# Interface mutations in a minibinder against an aphid CYTH domain-containing protein

The starting design is a 65-residue helical minibinder, modelled with its second helix lying against strands of a CYTH domain-containing protein from Aphidomorpha.

Target sequence: MPRNVEIKARVEDLEAVKQRILALRSNAAYDVCPDTTIMRQKDSFFNLPAGKCGKLKLRQMGLCNELIYYDREESTGPKLSSYNKCQVNEDVEKVLTNALGMWGVVNKERSLIMVGQTRVHFDRVEGLGDFVELEVVLNDSQTVEDGQSIAEDLMSHMGVEEKDLISVAYVNMLV

Starting binder sequence: QRPEDVLSPENYEIYEKIRRFAKRAGYGQDPDELRTFVMNQLTELGVAQEEYEDFLDFLFADFYG

Predicted starting complex, target first:
Amino acid sequence: MPRNVEIKARVEDLEAVKQRILALRSNAAYDVCPDTTIMRQKDSFFNLPAGKCGKLKLRQMGLCNELIYYDREESTGPKLSSYNKCQVNEDVEKVLTNALGMWGVVNKERSLIMVGQTRVHFDRVEGLGDFVELEVVLNDSQTVEDGQSIAEDLMSHMGVEEKDLISVAYVNMLV
Amino acid sequence: QRPEDVLSPENYEIYEKIRRFAKRAGYGQDPDELRTFVMNQLTELGVAQEEYEDFLDFLFADFYG
């Protein structure tokens, strides 16, 4: 089971934050990957039975369709998430919409830069604005506290303050 | 067969970019995460759908033997 520490924050100027991360290339303490990637995602969220906690979403990226159920703690700090997920075909969207109803859709464009063991995501979210998400991939010898320290160090370089942190899923900010 | 013997020169460069980045980002720890990343990147980089299976076969062989 992979172990990751995740933090999300709202930012006013996504490009400025990206440039602060790229500037770490000149600092030998940081291993900034020169390659970047771009991803376009659509997440569709479906209703659950009364009393069921969590979220059921269909994530669509290109030809990939992934159905995900998760129940994540709502906090502004680093958090661990559990997921149940499977690959599905595109017909699932219509099936679940008709069977359960859809209550939210999130469209985003995500850029990714690796810094050391951290995935630094730069999100433009349709209708909401700009966000960053840090995902520290822990190795077997590291604790959650180690991952939190790594994330906090990067947030400092990004100019992200505690007041900028969010614990609410993007879809909940749109409804 | 080796990917450089099967893939076109252009596709081989795409394969190497995806492989290198996926290893760097730690996507190999979860085969479903790797598949999702690979599928997304093939789409973003304009690879024809009929070529996807070759990329997936080579990448999974590289990651999992």
């Amino acid at each position: 089971m992979p172990r990751n520490v995740e933090i999300k924050a709202r930012v006013e100027d996504l490009e400025a934050v990206k440039q602060r991360i790229l500037a770490l290339r000149s600092n030998a303490a940081y291993d900034v990957c020169p390659d970047t990637t771009i991803m376009r995602q659509k997440d569709s969220f479906f209703n659950l039975p009364a009393g069921k906690c969590g979220k059921l979403k269909l994530r669509q990226m290109g030809l990939c369709n992934e159905l995900i159920y998760y129940d994540r703690e709502e906090s502004t700090g680093p958090k661990l998430s559990s997921y149940n997920k499977c690959q599905v075909n595109e017909d699932v969207e219509k099936v679940l919409t008709n069977a359960l109803g859809m209550w939210g859709v999130v469209n985003k464009e995500r850029s990714l830069i690796m810094v050391g063991q951290t995935r630094v995501h730069f999100d433009r979210v349709e209708g909401l604005g700009d966000f960053v998400e840090l995902e520290v991939v822990l190795n077997d010898s590291q604790t959650v506290e180690d991952g939190q320290s790594i994330a906090e160090d990067l947030m400092s370089h990004m100019g992200v303050e505690e007041k900028d942190l969010i614990s609410v899923a993007y879809v909940n900010m749109l409804v | 067969q080796r990917p450089e013997d099967v893939l076109s020169p252009e596709n081989y460069e795409i394969y190497e970019k995806i492989r290198r980045f996926a290893k760097r980002a730690g996507y190999g720890q979860d085969p479903d995460e790797l598949r999702t990343f690979v599928m997304n990147q093939l789409t973003e980089l304009g690879v024809a759908q009929e070529e996807y299976e070759d990329f997936l076969d080579f990448l999974f062989a590289d990651f999992y033997g």

In binder helix 1, F21 rests against target D35, T37, L112 and M114, R24 forms a salt bridge with target D31, and A25 meets target M114. In helix 2, F37 covers target T37 and M39, while E33 and E44 pair with target R119 and R40, respectively. Helix 3 reaches target L63 through Q49 and Y52.

All structures and binding effects are computed rather than measured. Each mutant is built on, and compared with, the best design so far, termed the incumbent. Mutations always refer to the binder.

## 1. T36S and N40S

Carrying T36S and N40S, the binder is predicted to bind better than the starting design. Both helix 2 side chains shrink. Position 36 loses its hydrogen bond to target Q87 and only grazes target M61, C64 and E66; position 40 keeps target M61 but leaves target M39. Binder G26 gains a backbone hydrogen bond to target R119, so smaller residues may let the binder settle differently. Both mutations are kept.

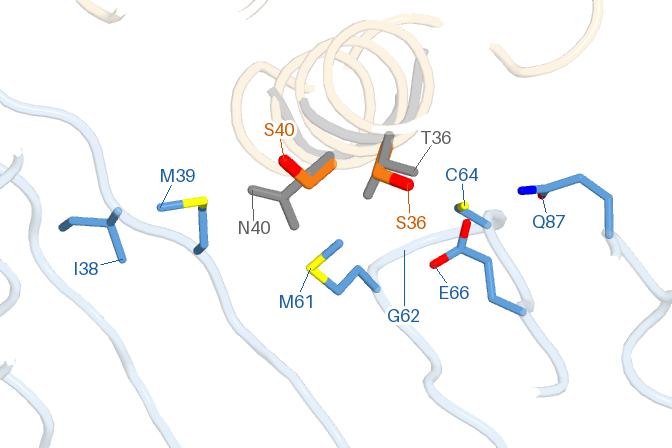
T36S and N40S near target M39, M61, C64 and Q87, with old side chains gray, new ones orange and target residues blue. Dashes in these pictures mark polar contacts in a single prediction; the discussion ignores those that don't recur across predictions.

## 2. S36T and S40E

The predicted consequence of S36T with S40E is greatly weakened binding. T36 hydrogen-bonds to target E66 and K85, and E40 to target Q41, but binder G26, M39 and Q41 lose contacts with target R119, L63 and I38, respectively. The new polar bonds may come at the expense of the wider fit. The incumbent stands.

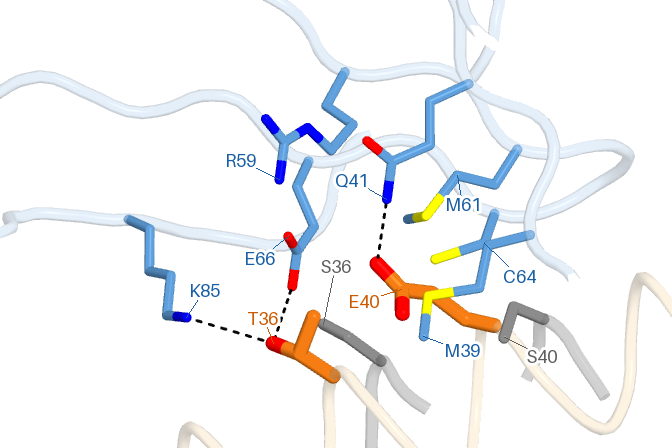
S36T and S40E near target Q41, M61, E66 and K85.

## 3. R24K and E44D

With R24K and E44D, modelled association is strongly disfavored relative to the incumbent. No reliable placement emerges, although both charges are conserved. R24 had hydrogen-bonded to the backbone of target D31 and G116, an arrangement lysine may not reproduce, and the shorter aspartate may fall short of target R40. Neither mutation is kept.

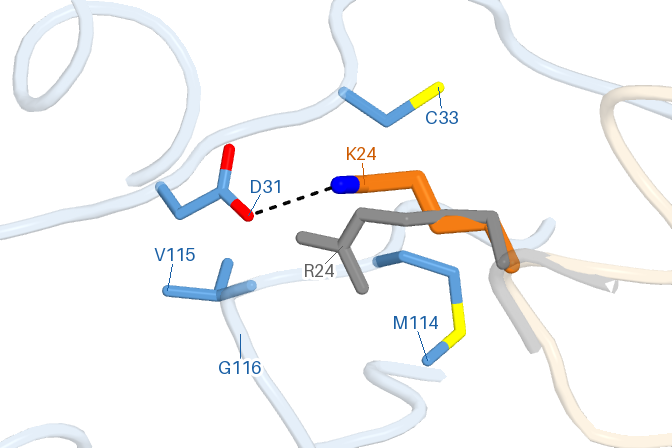
R24K near target D31, C33, M114 and G116.

## 4. A25Y and D32Q

Applied together, A25Y and D32Q are predicted to be highly detrimental to binding, and are discarded. In the incumbent, A25 touches target M114 while its backbone bonds to target R119, and D32 pairs with target K85. The mutant's position is uncertain, but crowding by tyrosine and loss of the salt bridge are both plausible causes.

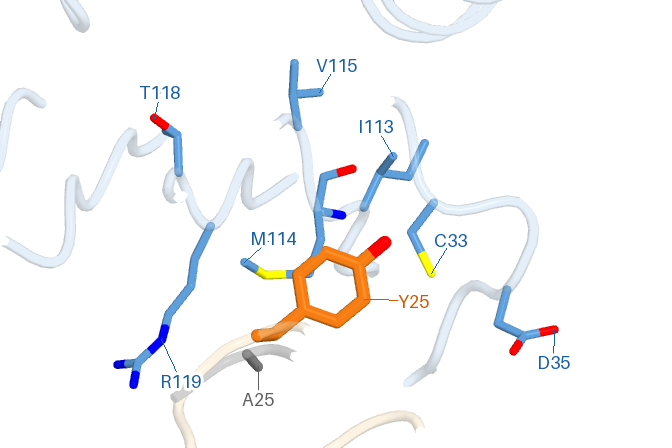
A25Y overlaid on the incumbent's pose, near target M114 and R119.

## 5. A25Y and E44Y

Computed affinity for A25Y with E44Y shows a steep decline from the incumbent. Again, no dependable complex is obtained. A bulky ring replaces the methyl group beside target M114, and another removes the charge facing target R40; either could be responsible. The pair is dropped.

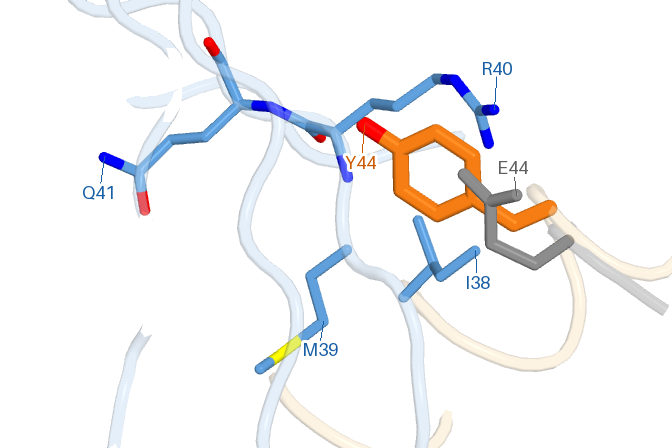
E44Y overlaid on the incumbent's pose, near target I38 and R40.

## 6. Q29V and M39L

Carrying Q29V and M39L, the binder is predicted to bind less well than the incumbent, which remains. Loop position 29 still touches target P2. In helix 2, M39 spanned target L63 and C64, whereas leucine reaches only C64, suggesting that the longer, flexible methionine suits this surface.

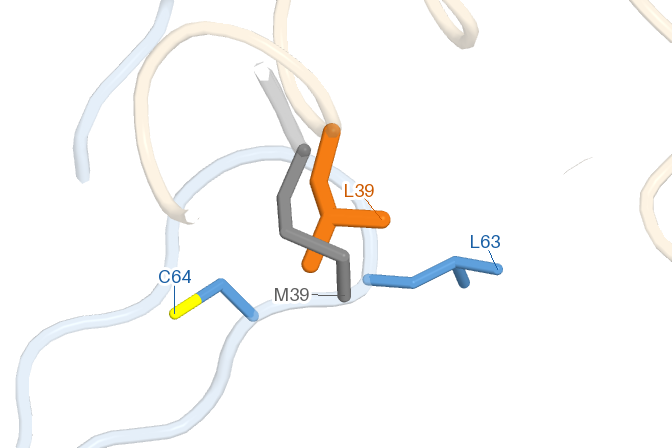
M39L near target L63 and C64.

## 7. A25L and D32E

The expected consequence of A25L with D32E is much weaker binding. The binder cannot be placed reliably. Glutamate preserves the charge that paired with target K85, so suspicion falls mainly on leucine, which may not fit where alanine approaches target M114 and R119. Neither mutation advances.

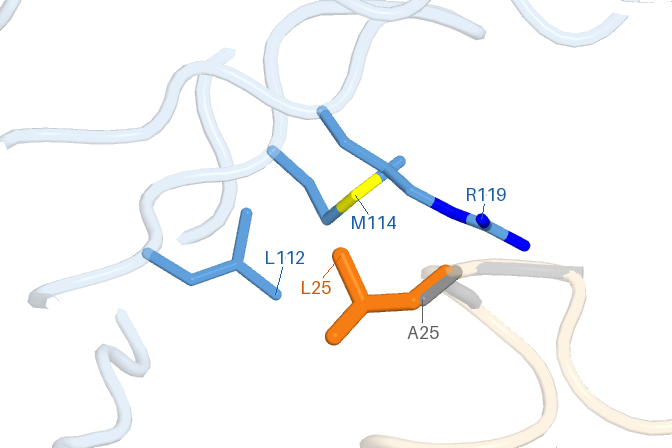
A25L overlaid on the incumbent's pose, near target L112, M114 and R119.

## 8. F21L and R24L

For the binder carrying F21L and R24L, predicted association is heavily disfavored. L21 retains target D35 and T37 but loses target T36, L112 and M114. L24 still meets target C33 and M114, but cannot supply arginine's salt bridge or hydrogen bonds. New contacts from binder R20 to target D35 and binder E44 to target I38 apparently fail to compensate, and the incumbent holds.

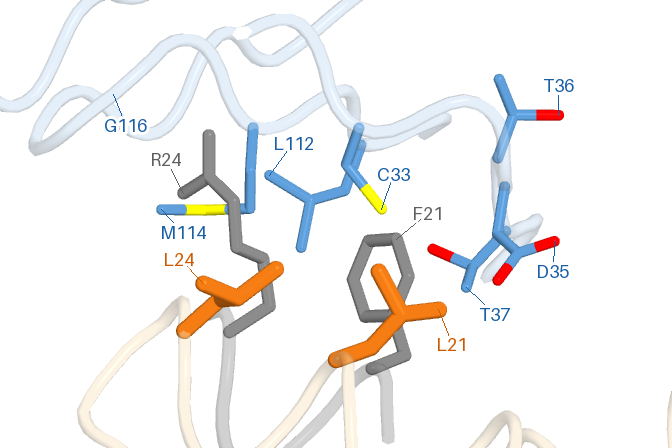
F21L and R24L near target C33, D35, T37, L112 and M114.

## 9. F21R and Q49Y

F21R and Q49Y are predicted to be severely detrimental to binding, and are set aside. No bound arrangement is well supported. Arginine may be poorly accommodated beside the nonpolar target L112 and M114, though replacing Q49 with a ring against target L63 could also contribute.

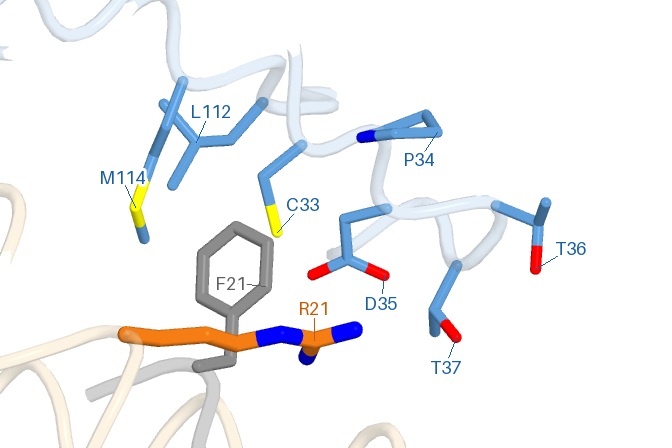
F21R near target D35, T37, L112 and M114.

## 10. R35P and E44Y

Modelled affinity for R35P with E44Y falls far below that of the incumbent. Position 35 loses target Q87, and proline probably distorts helix 2. Y44 lies against target I38 but forfeits the salt bridge to target R40, while binder G26 loses its bond to target R119. Both mutations are rejected.

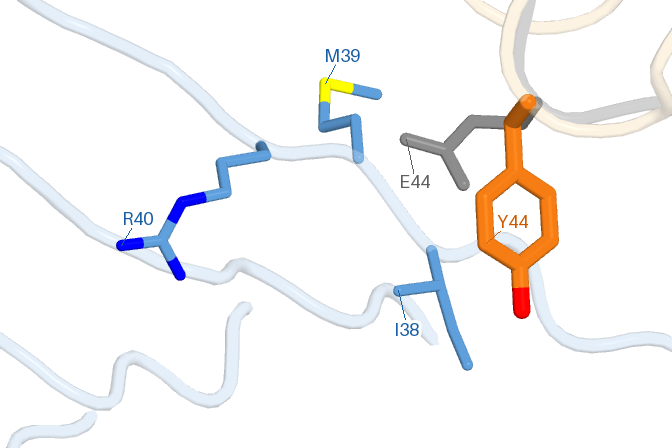
E44Y near target I38, M39 and R40.

## 11. Y27K, E33L and M39I

Carrying Y27K, E33L and M39I, the binder is greatly impaired in predicted binding, and the incumbent remains. Target R119 had contacted both the Y27 ring and the E33 carboxylate. Introducing a positive charge while removing a negative one plausibly disfavors this site, and isoleucine may fit target L63 and C64 less well. No trustworthy geometry is available to check either idea.

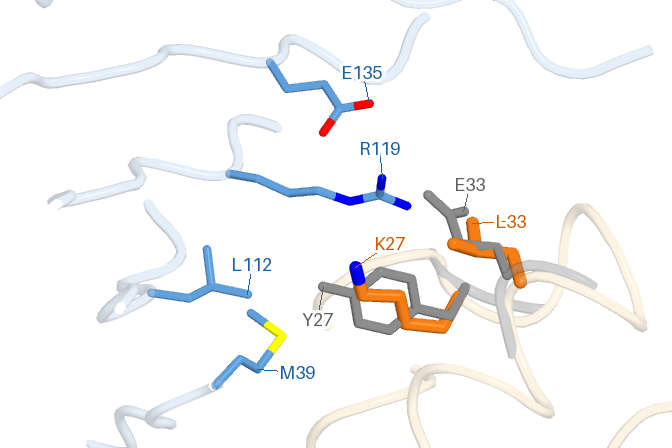
Y27K and E33L overlaid on the incumbent's pose, near target R119 and E135.

## 12. A25P and M39W

The computed consequence of A25P with M39W is sharply weakened binding. The complex is left undefined. Proline may disturb helix 1 where its backbone bonds to target R119, and tryptophan may be too bulky against target L63 and C64. Neither is retained.

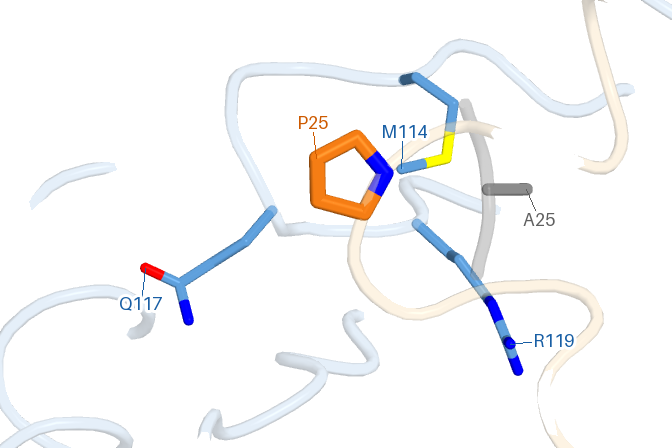
A25P overlaid on the incumbent's pose, near target M114, Q117 and R119.

## 13. F21V and F37Y

With F21V and F37Y, predicted association is favored over the incumbent. V21 keeps only target D35 and T37, and the ring at position 37 moves from target T37 to target M39. Binder K17 and R20 now engage target D35, the latter by a salt bridge, and E44 gains target I38. These gains may outweigh the lost bonds from R24 to target G116 and G26 to target R119. Because L21 made similar contacts in mutant 8, R24L seems the likelier liability there. This mutant becomes the incumbent.

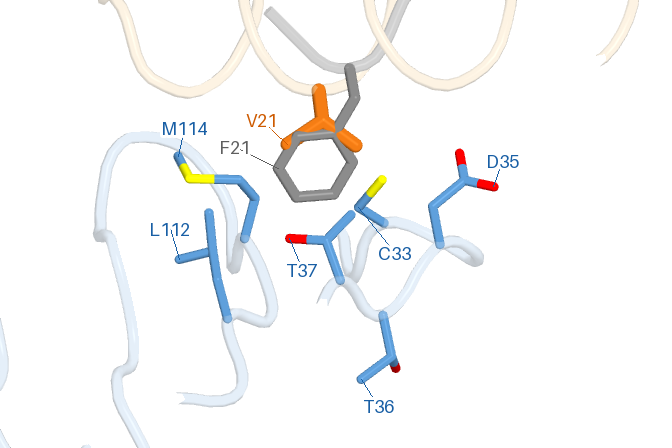
F21V near target D35, T37, L112 and M114.

## 14. R24Y and Q49M

Applied to this binder, R24Y and Q49M are predicted to be detrimental to binding. Y24 hydrogen-bonds to target D31 and retains target C33 and M114, M49 preserves contact with target L63, and binder Y37 gains a hydrogen bond to target T37. The missing salt bridge to target D31 is the most evident explanation. The incumbent is unchanged.

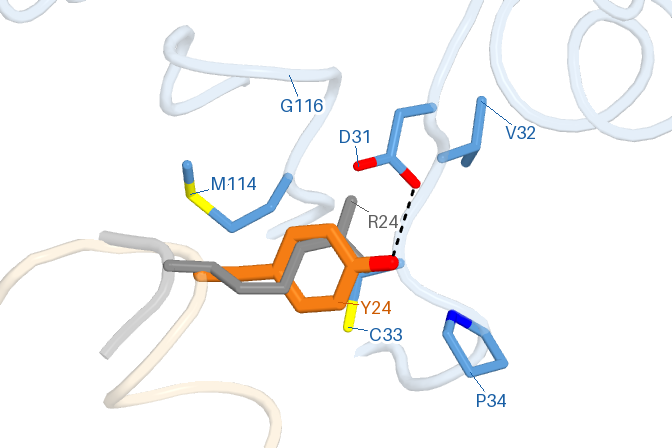
R24Y near target D31, C33 and M114.

## 15. E44V and Y52F

Predicted affinity for E44V with Y52F drops steeply from the incumbent. F52 meets target L63 as tyrosine did, whereas V44 only brushes target I38 and R40 and cannot form the salt bridge. This points to position 44, without isolating it. Both mutations are discarded.

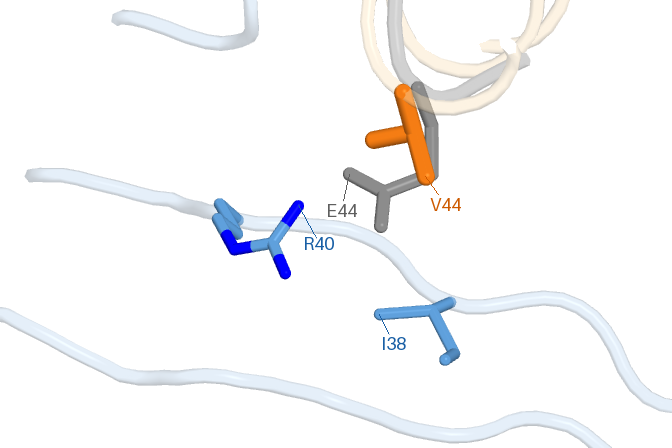
E44V near target I38 and R40.

## 16. A25I and E44D

Carrying A25I and E44D, the binder is expected to bind far less well than the incumbent. It adopts no convincing orientation. Branched isoleucine may crowd target M114, while aspartate shortens the reach toward target I38 and R40. Neither is carried forward.

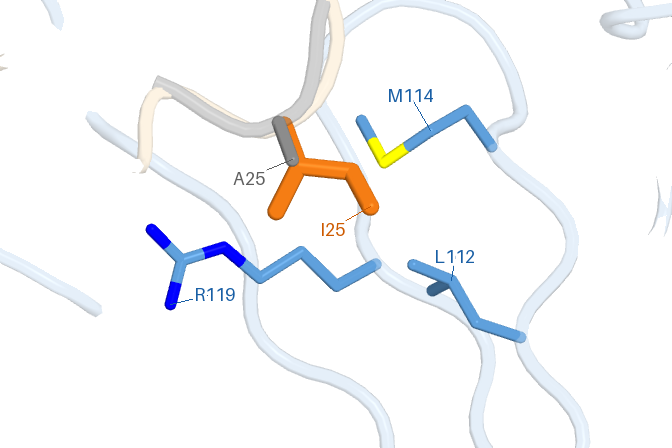
A25I overlaid on the incumbent's pose, near target L112, M114 and R119.

## 17. G26N, R35Y and Y37F

The predicted consequence of G26N, R35Y and Y37F is strengthened binding. Where R35 scarcely reached target Q87, Y35 rests against target C64 and Q87. The restored F37 covers target T37 and M39, although binder V21 leaves target T37. Loop residue N26 only skims target R119 and V137. Fuller aromatic packing along helix 2 plausibly explains the gain, and all three mutations are kept.

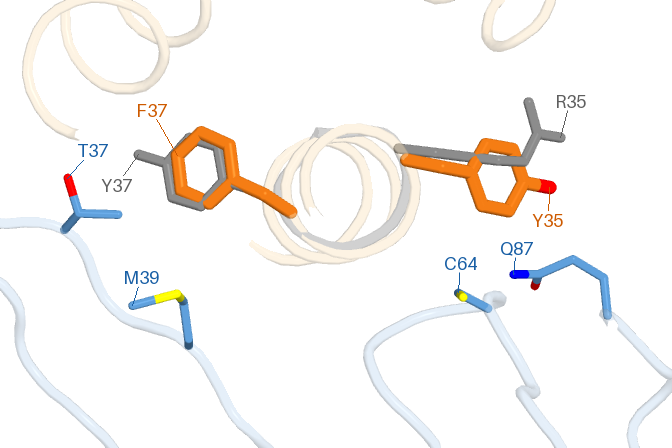
R35Y and Y37F near target T37, M39, C64 and Q87.

## Resulting design and target preferences

Mutant 17 is the best design overall, with a confidently modelled interface and far better predicted binding than the start. It carries F21V, G26N, R35Y, T36S and N40S.

Final binder sequence: QRPEDVLSPENYEIYEKIRRVAKRANYGQDPDELYSFVMSQLTELGVAQEEYEDFLDFLFADFYG

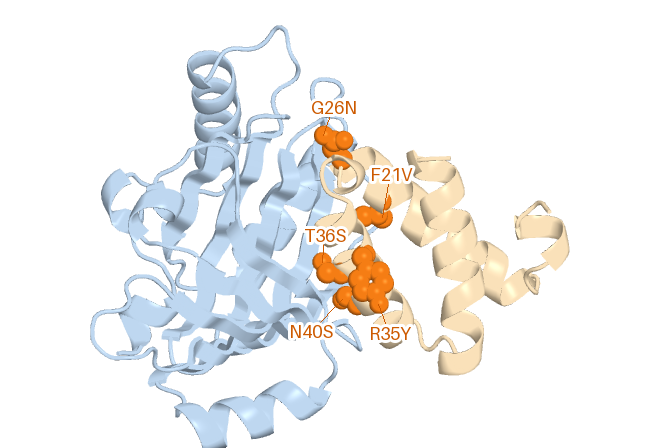
The final complex, with the target pale blue, the binder pale orange and side chains that differ from the start as orange spheres.

Because mutations were made in combination, preferences at single positions are inferences. The predictions most consistently favor arginine at binder position 24 for target D31, alanine at 25 beside target M114 and R119, and glutamate at 44 for target R40. Further salt bridges join binder R20 to target D35, D30 and D32 to target K85, and E33 to target R119.

Along helix 2, the favored combination has aromatic residues at 35 and 37, small serines at 36 and 40, and flexible methionine at 39 against target L63 and C64. In helix 1, position 21 accepts valine in place of a large ring. The predictions argue against enlarging position 25, placing proline in the interface helices, introducing arginine at 21 or glutamate at 40, and shortening or neutralizing the charged side chains at 24 and 44.